Reading the interface of a minibinder against tubulin-specific chaperone A

The surface that the binder covers on tubulin-specific chaperone A from Endocarpon pusillum is helical and rich in glutamate and aspartate, with a methionine and a tyrosine among the acids. The binder is a helical protein of 64 residues that faces this surface with its third and fourth helices. Every structure and outcome here comes from computer prediction, and none from laboratory measurement.

Target sequence: MEDLQELYATAKDEFEMAAEETEKKTVYAPEDREAAREALKLLKDTYEKSLKLSSPQIAEEIRGRVSQRIRELDNANTALEESAMEG

Starting binder: EAAEAEGLSPETIEALRREMYRYAPLVRENAGKSPAWALAYRLLPRAKESPRAVLKFLRVIRRL

The two are predicted to dock like this:
Amino acid sequence: MEDLQELYATAKDEFEMAAEETEKKTVYAPEDREAAREALKLLKDTYEKSLKLSSPQIAEEIRGRVSQRIRELDNANTALEESAMEG
Amino acid sequence: EAAEAEGLSPETIEALRREMYRYAPLVRENAGKSPAWALAYRLLPRAKESPRAVLKFLRVIRRL
Repeated sequence: MEDLQELYATAKDEFEMAAEETEKKTVYAPEDREAAREALKLLKDTYEKSLKLSSPQIAEEIRGRVSQRIRELDNANTALEESAMEG
Repeated sequence: EAAEAEGLSPETIEALRREMYRYAPLVRENAGKSPAWALAYRLLPRAKESPRAVLKFLRVIRRL
């Protein structure tokens, strides 16, 4: 659980940086979007692995605590990527 | 522009930037060890241009 919380914090930080740089159209924007995408992928992969390795009771706790946060971040990242395609 | 996002004085941001630079050797040494170390490493060169990078760096370092 603590590993997932740390991966979420990093993925959120990466997304926030990418969103800021994309909004400001800086030279960092493409790199930061890629880093955000990679951090989110690691979070999602680790989440799925944790579900498979846990008892049903522990897996339900993980799903209840984390799945909505991941979904929200995934949706936000998709919207950011789509907005960047306009330029 | 330096403090507008967080309501901090330029003087406070500069003090935090100096604190950030104290971590630079450690971050360079550990940059490949985790996603959080890699993020800290990427934030180092942005410190002069971005007060948000300074604040985010220190938040990331506190978790390490």

Each round makes one change to the template, meaning the best design so far, and is judged against it.

What does L43H do in round 1? Result: it comes out far behind in the prediction. Leu43, on the binder's third helix, rests against the target's Met17, whereas the histidine variant cannot be placed reliably. A polar ring is probably a poor partner for the greasy methionine.

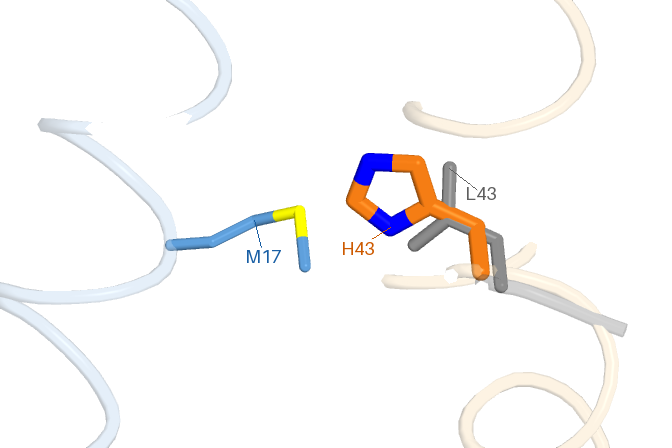
L43H is laid onto the earlier pose near target Met17, with the old side chain gray, the new one orange and target residues blue. Dashes in these pictures mark polar contacts in a single prediction; only those that persist from model to model count as bonds in the text.

How does R52K fare in round 2? Result: it comes out about level, so the template stays. Either residue at this fourth-helix position forms a salt bridge with the target's Glu20 and sits near the like charge of its Lys24. Packing against Glu20 and the salt bridges of binder Arg59 are lost, while binder Pro35 gains contact with target Leu42, with little net effect.

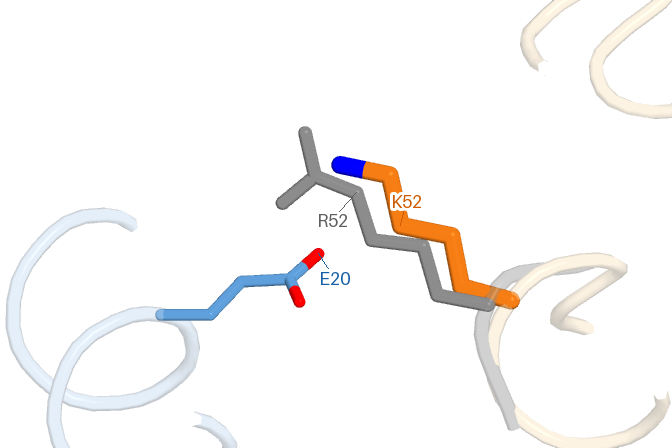
R52K is shown with target Glu20.

What follows from P35F in round 3? Result: the variant falls behind. Pro35, on the binder's third helix, only grazes the target's Leu7, Thr10 and Leu42, while phenylalanine presses against its Glu38, Ala39 and Leu42. Binder Arg46 also gains contact with target Met17. These added contacts do not explain the setback.

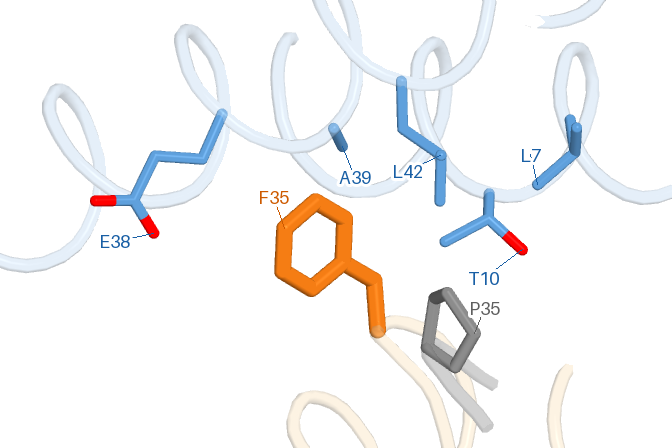
P35F is shown with target Leu7, Thr10, Glu38, Ala39 and Leu42.

Where does R42S land in round 4? Result: the prediction puts it far behind. From the third helix, binder Arg42 forms salt bridges with the target's Glu14, Glu31 and Asp32. Serine leaves no dependable pose, presumably because it has neither the reach nor the charge to engage this acidic cluster.

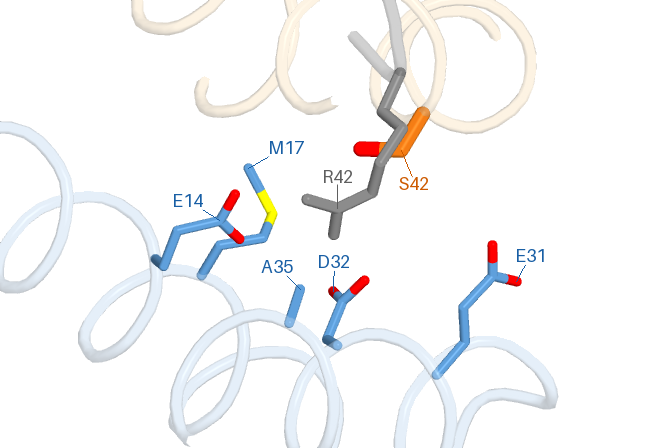
R42S is shown with target Glu14, Met17, Glu31, Asp32 and Ala35.

What about K56R in round 5? Result: it comes out ahead and becomes the template. Like the lysine before it, this fourth-helix arginine pairs with the target's Asp13 and Glu16 and lies against its Met17, though packing on Asp13 is lost. Arginine's broader charged group may suit the acids better, but the contacts show no clear cause.

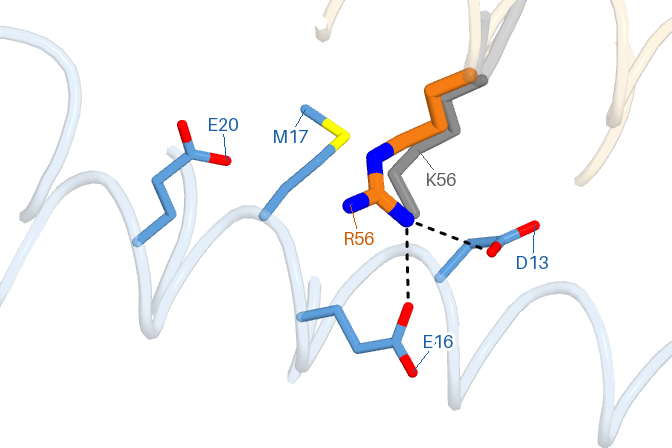
K56R is shown with target Asp13, Glu16, Met17 and Glu20.

How does R52S compare in round 6? Result: serine moves ahead in the prediction and is carried forward. The binder trades packing and a salt bridge with the target's Glu20 for a hydrogen bond to the same residue. Arginine and lysine both lie near target Lys24 in the earlier models, so removing the positive charge may relieve repulsion.

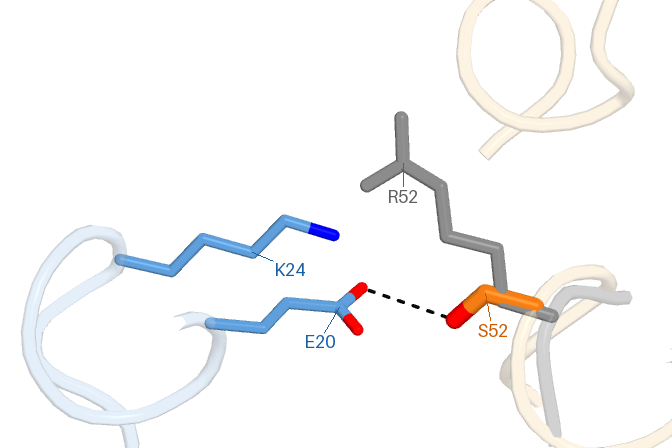
R52S is shown with target Glu20 and Lys24.

What does A36Q bring in round 7? Result: it comes out behind. Ala36, on the binder's third helix, just brushes the target's Thr10, and glutamine makes only glancing contact with target Glu6, Leu7 and Thr10. The longer polar chain may crowd this spot without finding a partner.

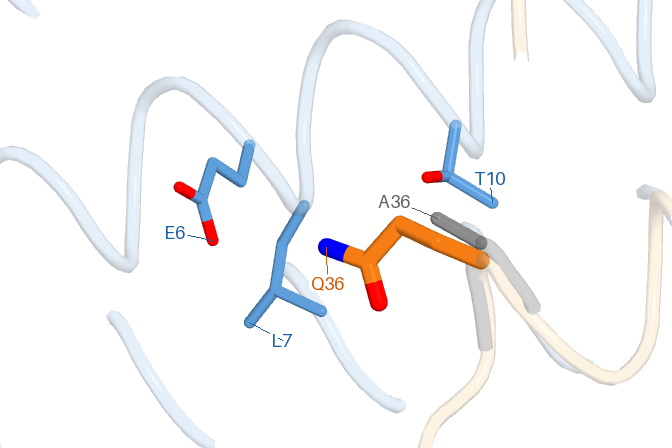
A36Q is shown with target Glu6, Leu7 and Thr10.

Round 8 tries R46M, with what effect? Result: the design drops far behind. Binder Arg46, on the third helix, leans on the target's Tyr28 and forms a salt bridge with its Asp32. Methionine is long but uncharged and yields no trustworthy pose, which suggests that length alone is insufficient.

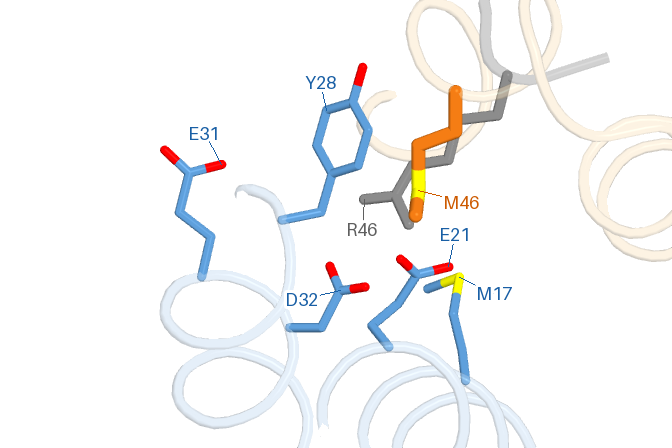
R46M is shown with target Met17, Glu21, Tyr28, Glu31 and Asp32.

What happens with E1S in round 9? Result: the prediction places it ahead, and it joins the template. The binder's first residue lies in a loop and makes no lasting contact with the target as either glutamate or serine, so contacts do not explain the gain. Shedding a negative charge might help against an acidic partner.

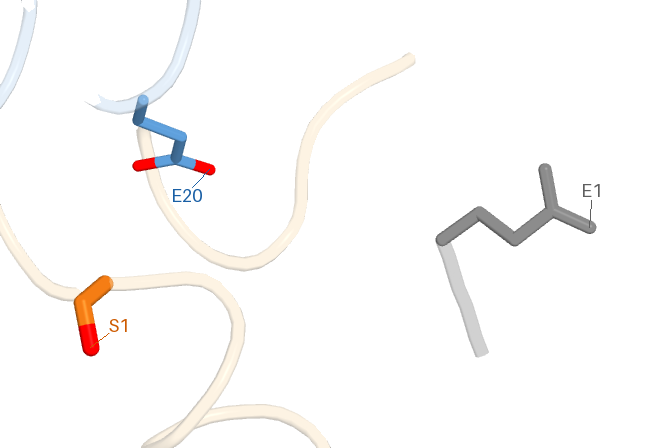
E1S is shown with target Glu20, the old binder laid onto the new pose.

How does L39Y do in round 10? Result: it comes out ahead and is kept. On the third helix, tyrosine covers the same target residues as leucine: Asp13, Glu14 and Met17. Around it, binder Arg46 gains contact with Met17, while binder Arg56 moves its salt bridge from target Asp13 to Glu20 and hydrogen bonds to the backbone of target Glu16. Binder Arg63 loses its packing on target Ala9. The benefit may come from the larger ring, the neighbors' rearrangement, or both.

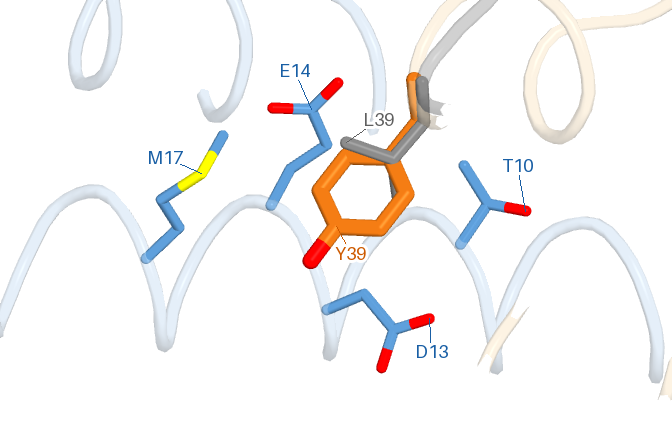
L39Y is shown with target Thr10, Asp13, Glu14 and Met17.

Where does R46N stand in round 11? Result: it trails far behind the template. The binder adopts a different pose, with Asn46 lying against the target's Thr10, Asp13 and Glu14 and hydrogen bonding to Asp13. The arginine's contacts with target Met17, Tyr28 and Asp32 are gone, suggesting that they help set the binder's position.

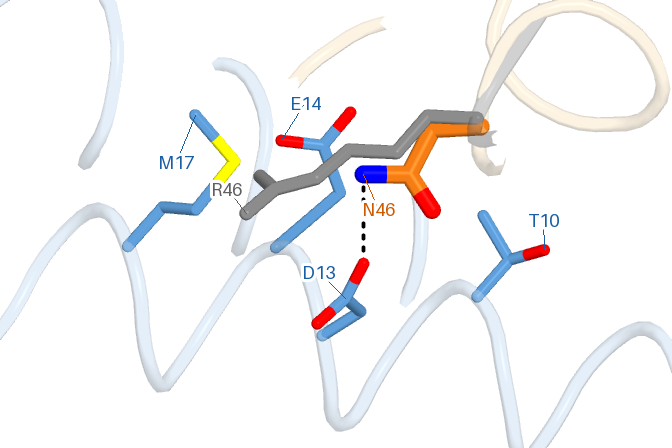
R46N is shown with target Thr10, Asp13, Glu14 and Met17, the old binder laid onto the new pose.

What comes of R59K in round 12? Result: the two designs are roughly even, and the template keeps arginine. Arg59, on the binder's fourth helix, forms salt bridges with the target's Asp13 and Glu16, while lysine scarcely reaches Asp13. As in round 2, these particular bridges appear dispensable.

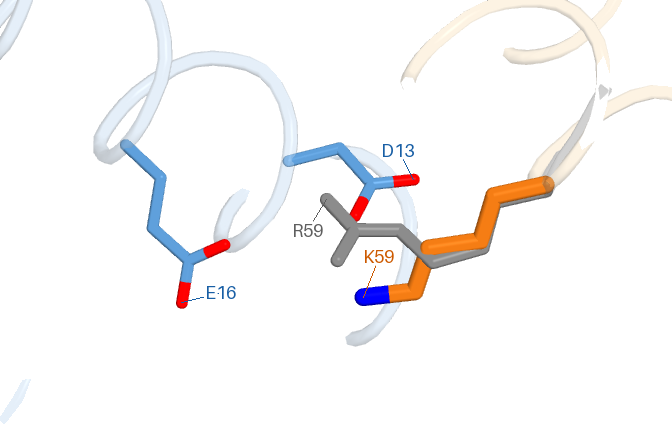
R59K is shown with target Asp13 and Glu16.

How does R56K fare in round 13? Result: lysine comes out behind in the prediction. It keeps the contact with target Met17 and the salt bridge to target Glu20, but loses the packing and backbone hydrogen bond at target Glu16. Binder Pro35 gains contact with target Thr10, apparently without compensating. The preference for arginine agrees with round 5.

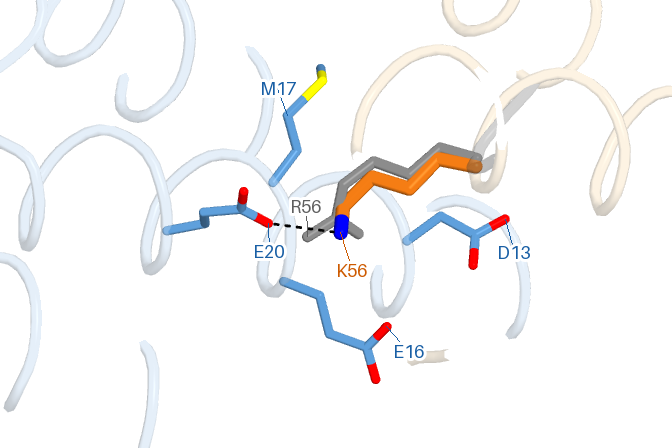
R56K is shown with target Asp13, Glu16, Met17 and Glu20.

What does S52R do in round 14? Result: it falls far behind. Binder Ser52 hydrogen bonds to the target's Glu20, and restoring arginine leaves the pose uncertain. Repulsion from target Lys24 may contribute, but earlier templates dock with Arg52, so the cost seems to depend on the changes made since.

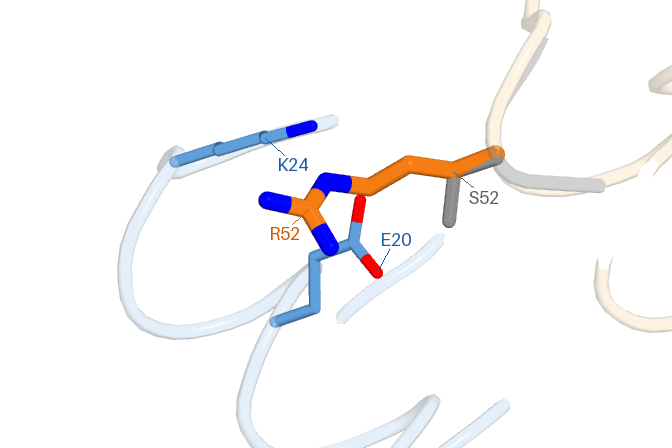
S52R is laid onto the earlier pose, with target Glu20 and Lys24.

Round 15 tries A36L, with what effect? Result: the prediction leaves it far behind. Binder Ala36 lightly touches the target's Glu6 and Thr10, and with leucine no convincing complex emerges. Since polar glutamine and nonpolar leucine both lose ground, size is the likely problem.

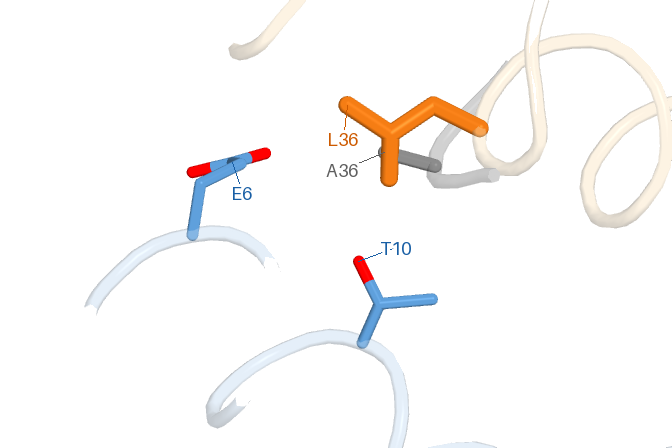
A36L is shown with target Glu6 and Thr10.

What follows from R46V in round 16? Result: it comes out far behind. The variant has no reliable placement, probably because short, neutral valine cannot replace arginine's packing on the target's Met17 and Tyr28 or its salt bridge to target Asp32.

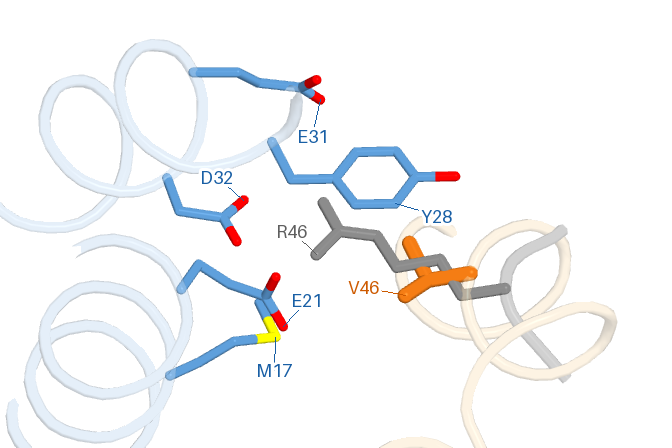
R46V is laid onto the earlier pose, with target Met17, Glu21, Tyr28, Glu31 and Asp32.

The best design of the series is the template from round 10, E1S+L39Y+R52S+K56R, which comes out far ahead of the start and has a confidently predicted interface.

Final binder: SAAEAEGLSPETIEALRREMYRYAPLVRENAGKSPAWAYAYRLLPRAKESPSAVLRFLRVIRRL

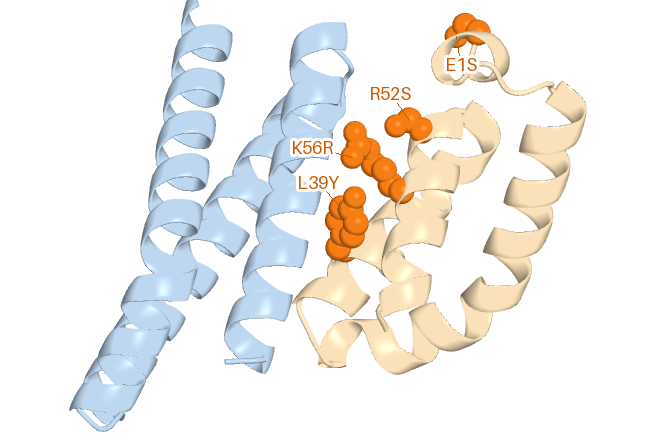
The final complex is shown with the target pale blue, the binder pale orange and the side chains that differ from the start as orange spheres.

The predictions favor a binder that covers the target's Met17 and reaches the surrounding acids with arginines. On the binder's third helix, that means tyrosine at 39 and nonpolar leucine at 43 against the methionine, Arg42 facing target Glu14, Glu31 and Asp32, and Arg46 spanning target Met17, Tyr28 and Asp32. On the fourth helix, they favor arginine over lysine at 56 and a small, neutral hydrogen-bonding residue, serine, at 52, while position 59 accepts lysine as well as arginine. Binder Glu49 and Arg63 contact target Tyr28 and Asp13 respectively, but their importance is untested. Away from the interface, serine is preferred to glutamate at binder position 1.

The predictions count against removing the binder's charge at 42 or 46, putting histidine at 43, restoring arginine at 52, or adding bulk at 35 or 36, even where a larger side chain touches more of the target.